Designing a strand partner for a bacterial dehydratase

The target is a 3-hydroxyacyl-[acyl-carrier-protein] dehydratase from Actinophytocola, or perhaps one domain of it. Enzymes of this family remove water from acyl chains during fatty acid synthesis.

Target sequence: MLLLDEVTGLVTGQRLTATRTAVAGEPWGPAPLVESWCQAAGVLALHGTDPAPGRVLLLGAVHGAELAGAVAPGDVVEHRVTLSRADPGSAVLTGESVVDGRVVLLVRRVVVAVREREAADG

The binder is a 69-residue minibinder. Its starting sequence is the first lead.

Starting binder: MRLKMKLNGELKESKEWKGYEFDLTVEVYRKNGRIVIDWELKPKNEKARFLRPRVFVDGDIVYIIIEEV

Co-folded model of the target and the binder:
Amino acid sequence: MLLLDEVTGLVTGQRLTATRTAVAGEPWGPAPLVESWCQAAGVLALHGTDPAPGRVLLLGAVHGAELAGAVAPGDVVEHRVTLSRADPGSAVLTGESVVDGRVVLLVRRVVVAVREREAADG
Amino acid sequence: MRLKMKLNGELKESKEWKGYEFDLTVEVYRKNGRIVIDWELKPKNEKARFLRPRVFVDGDIVYIIIEEV
């Protein structure tokens, strides 16, 4: 499920900001918040490559996901993502999410890999 | 698959689930009242490479659901 509304800032290969408005009736507990942040991280990790319909972003590990605050319906969540390392086929990202200047999520480190979902169907 | 852990204050609680398709390690604790979550999923086959834990918290109970991406 797509949990991003808009990419609001982008420095290719370095950092990205993106927003998501919390929809009324949608629970914004830890899983959706972390997932929304990770989708923003994926955009940064994949930006500057040609689109490939079968490419997916795979989370290998999440380290230090600190749930620093709550998200209420109607809040605009701003994800701030920094690319700390990029390797062939993988990346390490860090950052935070804020609502009205209040930090709601800190992420010390996420390890992601880019894979083609259909690659094994040979 | 649904998995469950209980927070133990600021002490790190760590659980490992080893299986045929993947191993999963989850570590949870409180830091200054905030919940901190670490996880790592090590796939053992191609299908498991597309699995991801989603973590939910209700009070001191941490629920983990394994989903396909």

The site poses a mixed problem. A target strand running from Gly60 to Leu67 offers its backbone for pairing, and binder strand 4 lies along it. Around that strand are greasy residues such as Leu58, Leu59 and Trp28, but also charged ones: Glu35 and Glu66 are acidic, while Arg108, Arg115 and Arg117 are basic. A binder has to reckon with all three features: exposed backbone, greasy surface and charge. The structures and the binding outcomes below are all computed, not measured. Whether any of these designs really binds is unknown.

1. The first design carries R52Y + R54K, both on binder strand 5. It ranks far higher than the start and becomes the current lead. Arg52 paired with the target's Glu35 and packed on Leu59; Tyr52 only grazes both. Lys54 keeps the salt bridge to Glu35 that Arg54 made. Elsewhere, binder Val69 now packs on Leu58, while Lys31 loses its salt bridge to Glu66. These contacts don't account for so large a gain, and the two mutations can't be told apart.

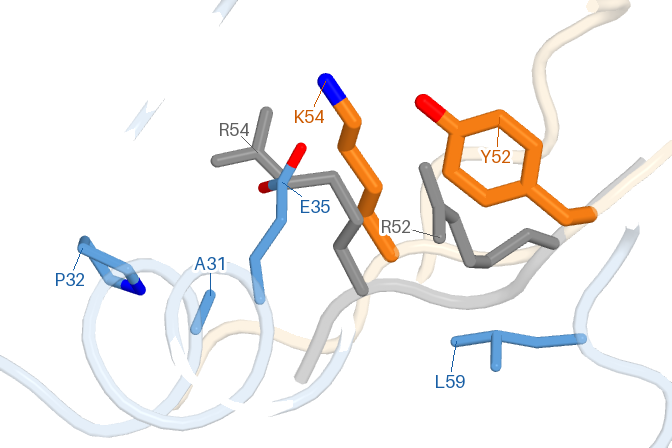
R52Y and R54K beside target residues Ala31, Pro32, Glu35 and Leu59, with the old side chains gray, the new ones orange and the target's blue. Dashes in these pictures mark polar contacts in a single prediction; some don't hold up in repeat predictions, and the text doesn't count them.

2. Next come R34S + D38N, both on strand 4. This design ranks lower, so the lead stays. Arg34 packed along Glu66, Leu67 and Ala68 and paired with Glu66; Ser34 keeps only a hydrogen bond and packing at Glu66. Asn38 still bonds to the backbone of Gly64, but Asp38's salt bridge to Arg108 is gone. The likely cost is lost charge matching, though the pair doesn't show which position matters more.

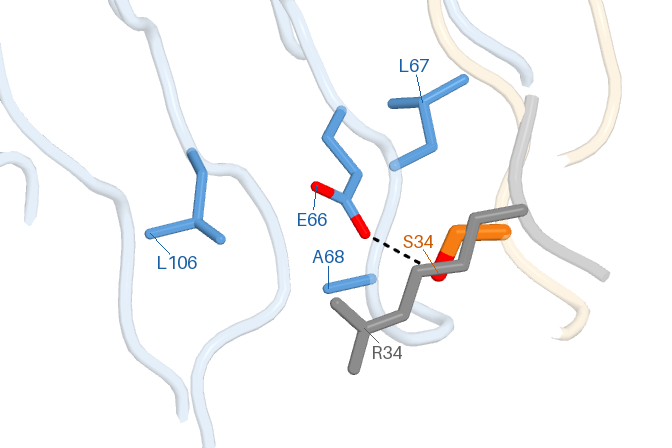
R34S beside target residues Glu66, Leu67, Ala68 and Leu106.

3. This design combines E40K on strand 4 with F56Y on strand 5. It ranks far lower than the lead, and the binder shifts on the target. Glu40 packed on Ala61, where Lys40 makes only slight contact. Tyr56 leaves Ala31 for Trp28 and Gly29. Binder Trp39 loses Gly60 and Ala61, yet Tyr52 gains Glu35 and Cys38. With gains and losses mixed, the contacts don't settle which mutation is to blame.

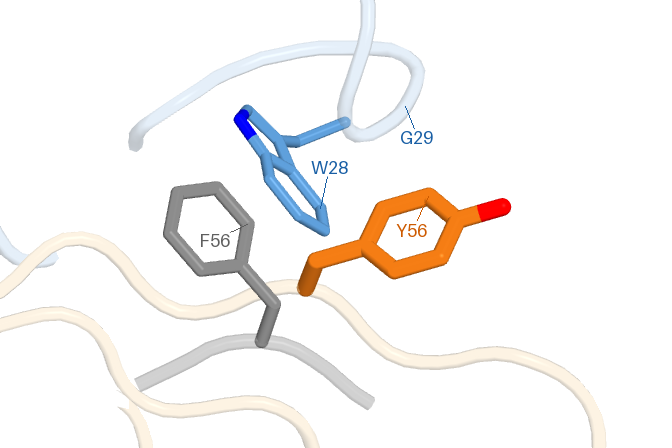
F56Y beside target residues Trp28 and Gly29, with the old binder laid onto the new pose.

4. F56V changes the same strand 5 position alone. It ranks lower, and the lead is unchanged. Phe56 packs on the target's Ala31, whereas Val56 has no lasting contact with the target. The simplest inference is size: valine is probably too small to replace the ring here.

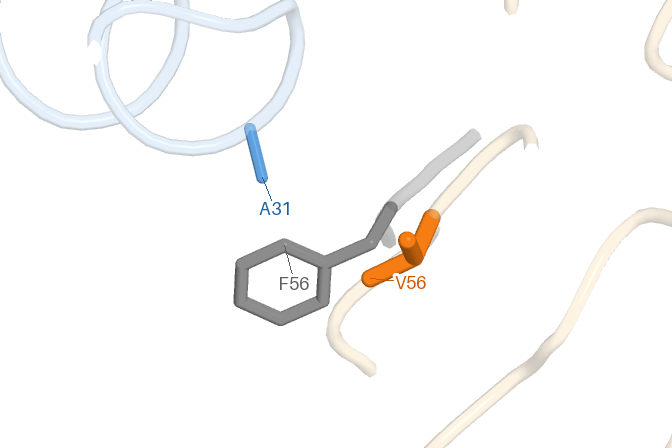
F56V beside target residue Ala31.

5. V36L on strand 4 is paired with Y52W on strand 5. The design ranks lower than the lead. Val36 packs on Gly64 and Glu66, while Leu36 keeps only Glu66. Trp52 packs on Leu59 more firmly than Tyr52 did, and binder Phe56 and Tyr63 both reach Trp28. Against that, Val57 loses Pro30 and Val69 loses Leu58. The contacts give no clear reason for the drop, and neither mutation can be singled out.

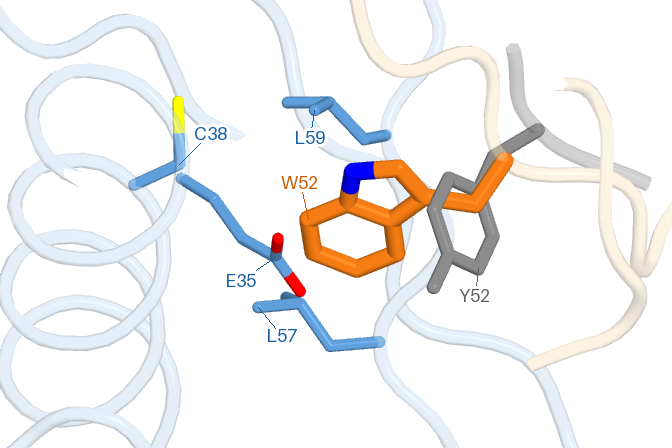
Y52W beside target residues Glu35, Cys38, Leu57 and Leu59.

6. I37V trims one strand 4 side chain by a single carbon. It ranks far lower, and the binder shifts. Ile37 meets the target through backbone hydrogen bonding with Ala65, and Val37 keeps that pairing. The loss is elsewhere, where binder Arg49 no longer packs on Arg115. The contacts don't explain why so small a change costs so much.

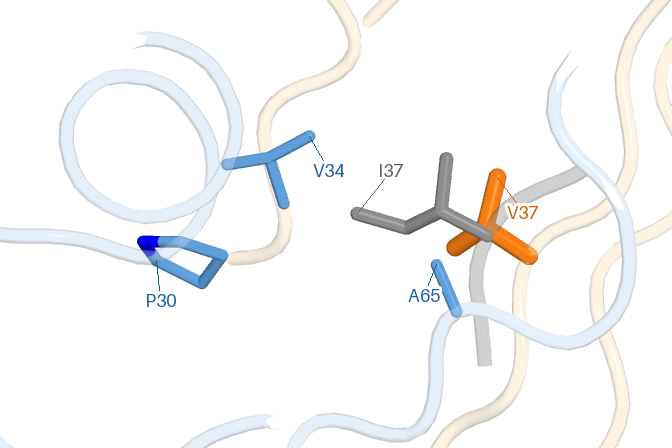
I37V beside target residues Pro30, Val34 and Ala65.

7. Here I35L on strand 4 joins V69A in the loop at the binder's end. The result ranks lower than the lead. Leu35 keeps its backbone pairing and packing with Leu67 and adds Pro30. Ala69 keeps its backbone hydrogen bond to Arg117 but gives up Val69's packing on Val56 and Leu58. Alanine's small size may be the problem, but the design doesn't separate it from I35L.

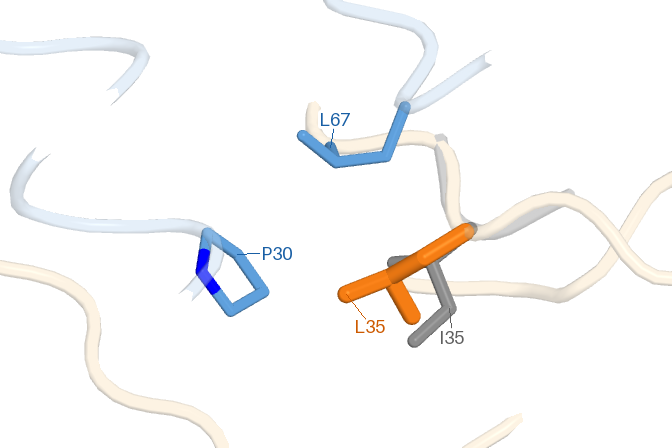
I35L beside target residues Pro30 and Leu67.

8. R49E reverses a charge in the loop before strand 5. It ranks lower, and the lead holds. On paper the swap looks sensible, since Arg49 sits near the target's Arg115, like charge beside like. But Arg49 also packs on Arg115, and Glu49 makes only faint contact with it and with Leu58. A plausible reading is that opposite charge helps little when the side chain doesn't settle against its partner.

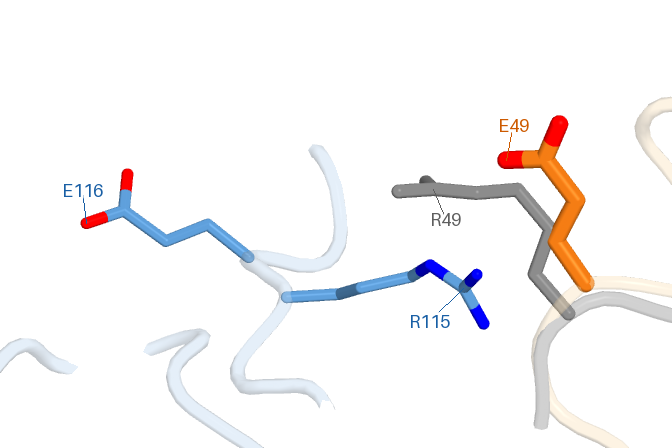
R49E beside target residues Arg115 and Glu116.

9. I35R + L41Y alters two strand 4 residues that pair with the target strand. This design ranks far lower. Both keep their backbone hydrogen bonds, position 35 with Leu67 and position 41 with Gly60, and Arg35 still packs on Leu67. Other packing goes: Trp39 from Gly60, Arg49 from Arg115, Val57 from Pro30. A charged group over greasy Leu67 may be a poor match, but L41Y could equally be at fault.

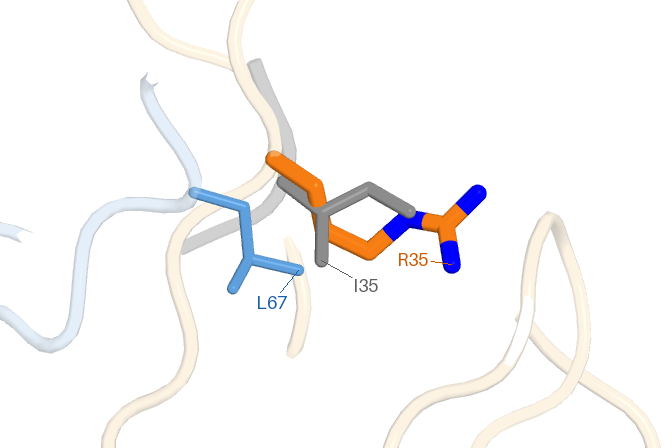
I35R beside target residue Leu67.

10. W39Y swaps one strand 4 aromatic for a smaller one. It ranks level with the lead, which therefore stays. Trp39 spreads over Leu59, Gly60, Ala61 and Val62; Tyr39 keeps Leu59 and Val62, along with the backbone pairing to Val62. Its lost contact with Gly60 and Ala61 seems to matter little, which suggests that tryptophan's full width isn't needed.

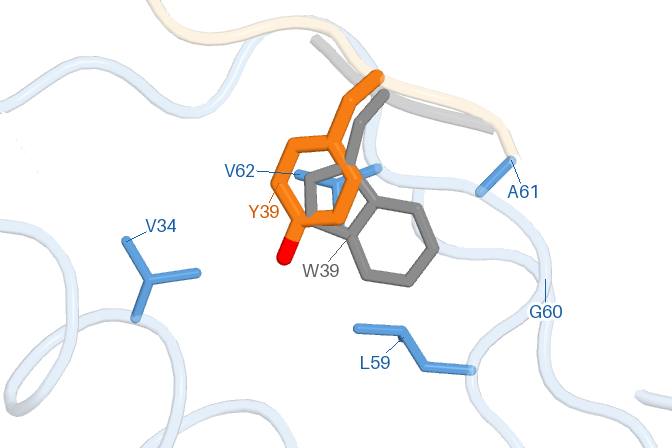
W39Y beside target residues Val34, Leu59, Gly60, Ala61 and Val62.

11. D38F puts a large ring in place of a strand 4 acid. It ranks far lower, and the binder shifts. Asp38 packs on His63, bonds to the backbone of Gly64 and forms a salt bridge with Arg108. Phe38 packs on all three residues, but Val36 loses Gly64 and Phe50 loses Arg117. The likely reason is that phenylalanine's side chain can offer neither the hydrogen bond nor the negative charge.

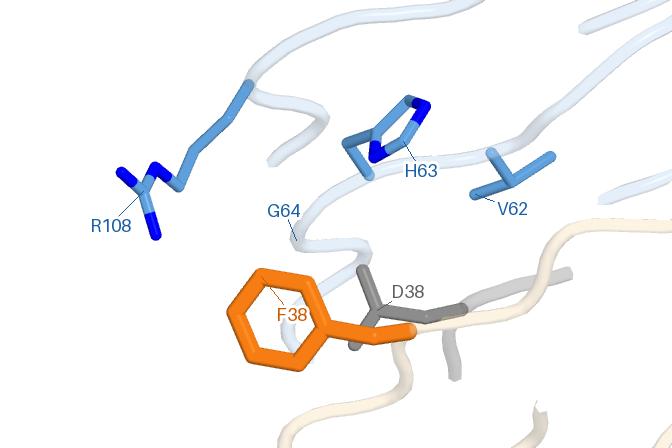
D38F beside target residues Val62, His63, Gly64 and Arg108.

12. F50M in the loop is combined with K54E on strand 5. The design ranks far lower than the lead. Phe50 packs on Val56, Leu58, Arg115, Glu116 and Arg117, while Met50 holds only Leu58. Glu54 replaces a salt bridge to Glu35 with like charge facing like. Both changes look unfavorable, and nothing here divides the loss between them.

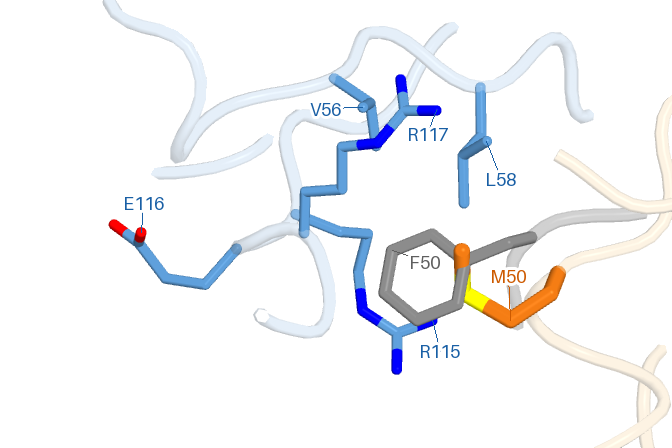
F50M beside target residues Val56, Leu58, Arg115, Glu116 and Arg117.

13. W39L puts a smaller, non-aromatic side chain in the middle of strand 4. It ranks higher and becomes the current lead, now carrying R52Y, R54K and W39L. Leu39 keeps the backbone pairing with Val62 but none of Trp39's packing. In exchange, binder Tyr52 packs on Glu35 and Leu58, and Pro53 packs on Leu59. Perhaps the smaller side chain leaves room for these contacts, though Phe56 loses Ala31 and Val57 loses Pro30.

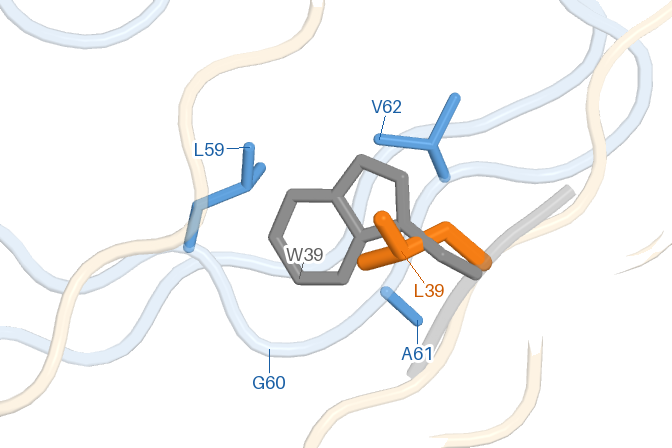
W39L beside target residues Leu59, Gly60, Ala61 and Val62.

14. D38F is tried again, this time on the new lead. It ranks far lower. In this lead, Asp38's remaining contact is the hydrogen bond to the backbone of Gly64. The model can't place the Phe38 version reliably, so its contacts can't be read. The result agrees with the earlier attempt: a greasy ring appears to be a poor substitute for the acid.

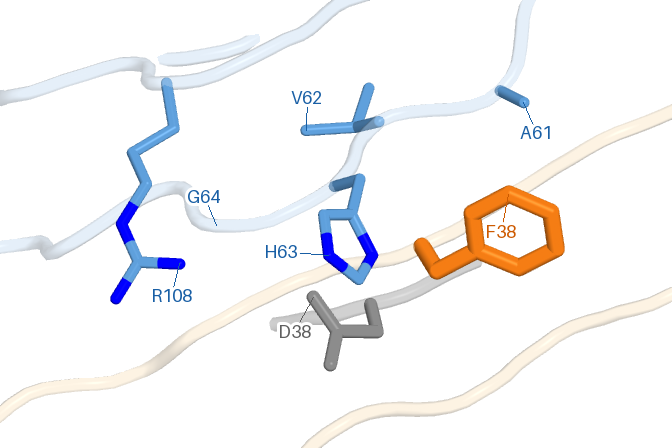
D38F on the newer lead, beside target residues Ala61, Val62, His63, Gly64 and Arg108.

15. I37R on strand 4 comes with V55Y on strand 5. This design ranks far lower, again without a dependable predicted placement. Ile37 pairs by backbone with Ala65, and Val55 packs on Val34. The mutations bring a charge to one position and a bulky ring to the other. Either could be harmful, and the design can't say which.

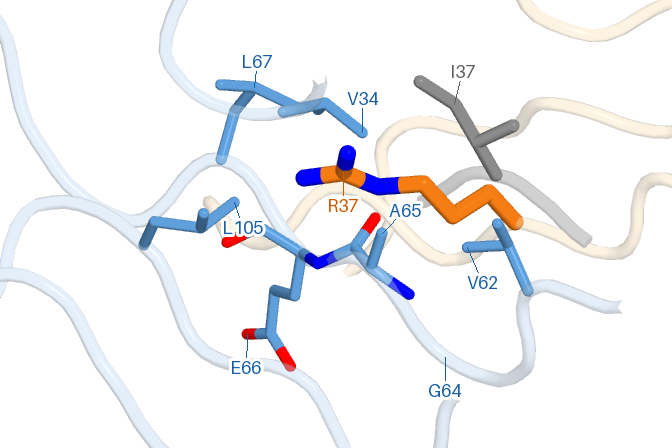
I37R, laid onto the earlier design's pose, beside target residues Val34, Val62, Gly64, Ala65, Glu66, Leu67 and Leu105.

16. L39K changes the position that last altered the lead. It ranks far lower, and no trustworthy placement emerges. Leu39 touches the target through backbone pairing with Val62, which a lysine could make in principle. Since tryptophan, tyrosine and leucine all do better here, the positive charge is the likely trouble.

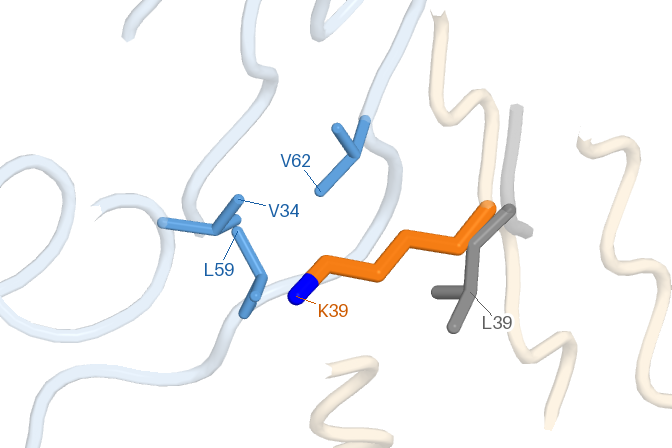
L39K, laid onto the earlier design's pose, beside target residues Val34, Leu59 and Val62.

The overall best is therefore the design with R52Y, R54K and W39L, which ranks far higher than the start.

Final binder: MRLKMKLNGELKESKEWKGYEFDLTVEVYRKNGRIVIDLELKPKNEKARFLYPKVFVDGDIVYIIIEEV

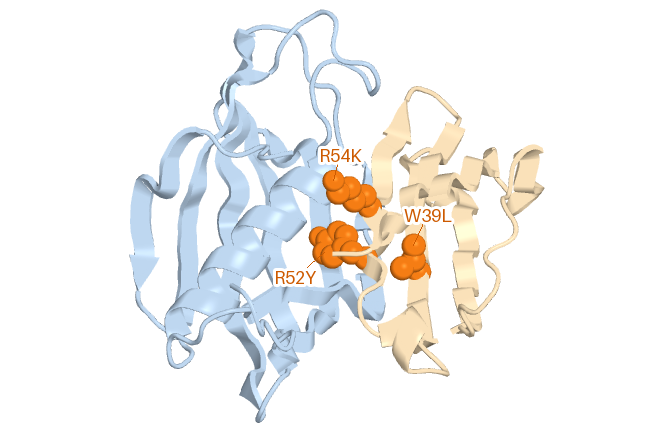
The whole final complex, with the target pale blue, the binder pale orange and the side chains that differ from the start shown as orange spheres.

What does this target want from a binder? The predictions favor a strand laid along Gly60 to Leu67, with binder residues 35, 37, 39 and 41 pairing through their backbones. Pairing alone isn't enough, because several designs keep it and still rank lower. Isoleucine is the best choice seen at 37, where even valine ranks far lower. At 39, leucine is favored over tryptophan and tyrosine, and lysine should be avoided. Isoleucine at 35 remains the safe choice, though its alternatives were tried only in pairs.

Charge needs care. Asp38 is worth keeping for its hydrogen bond to Gly64, and phenylalanine there ranks far lower twice. Arg34 suits acidic Glu66, but its value was tested only together with position 38. Near Glu35, the favored pair is Tyr52 with Lys54; a glutamate at 54 looks risky, though it was tried only alongside F50M. Arg49 is favored over glutamate despite its basic neighbor Arg115.

Around the edges, the predictions favor phenylalanine at 56, where the final design packs on Trp28, Pro32 and Glu35; valine ranks lower, and tyrosine was tried only alongside E40K. Phe50 and Val69 cover Val56, and swapping or shrinking them brought no gain in the pairs tried. The general lesson is to preserve the strand pairing, avoid adding positive charge to the middle of strand 4, and not assume that a bigger side chain or an added contact will improve predicted binding.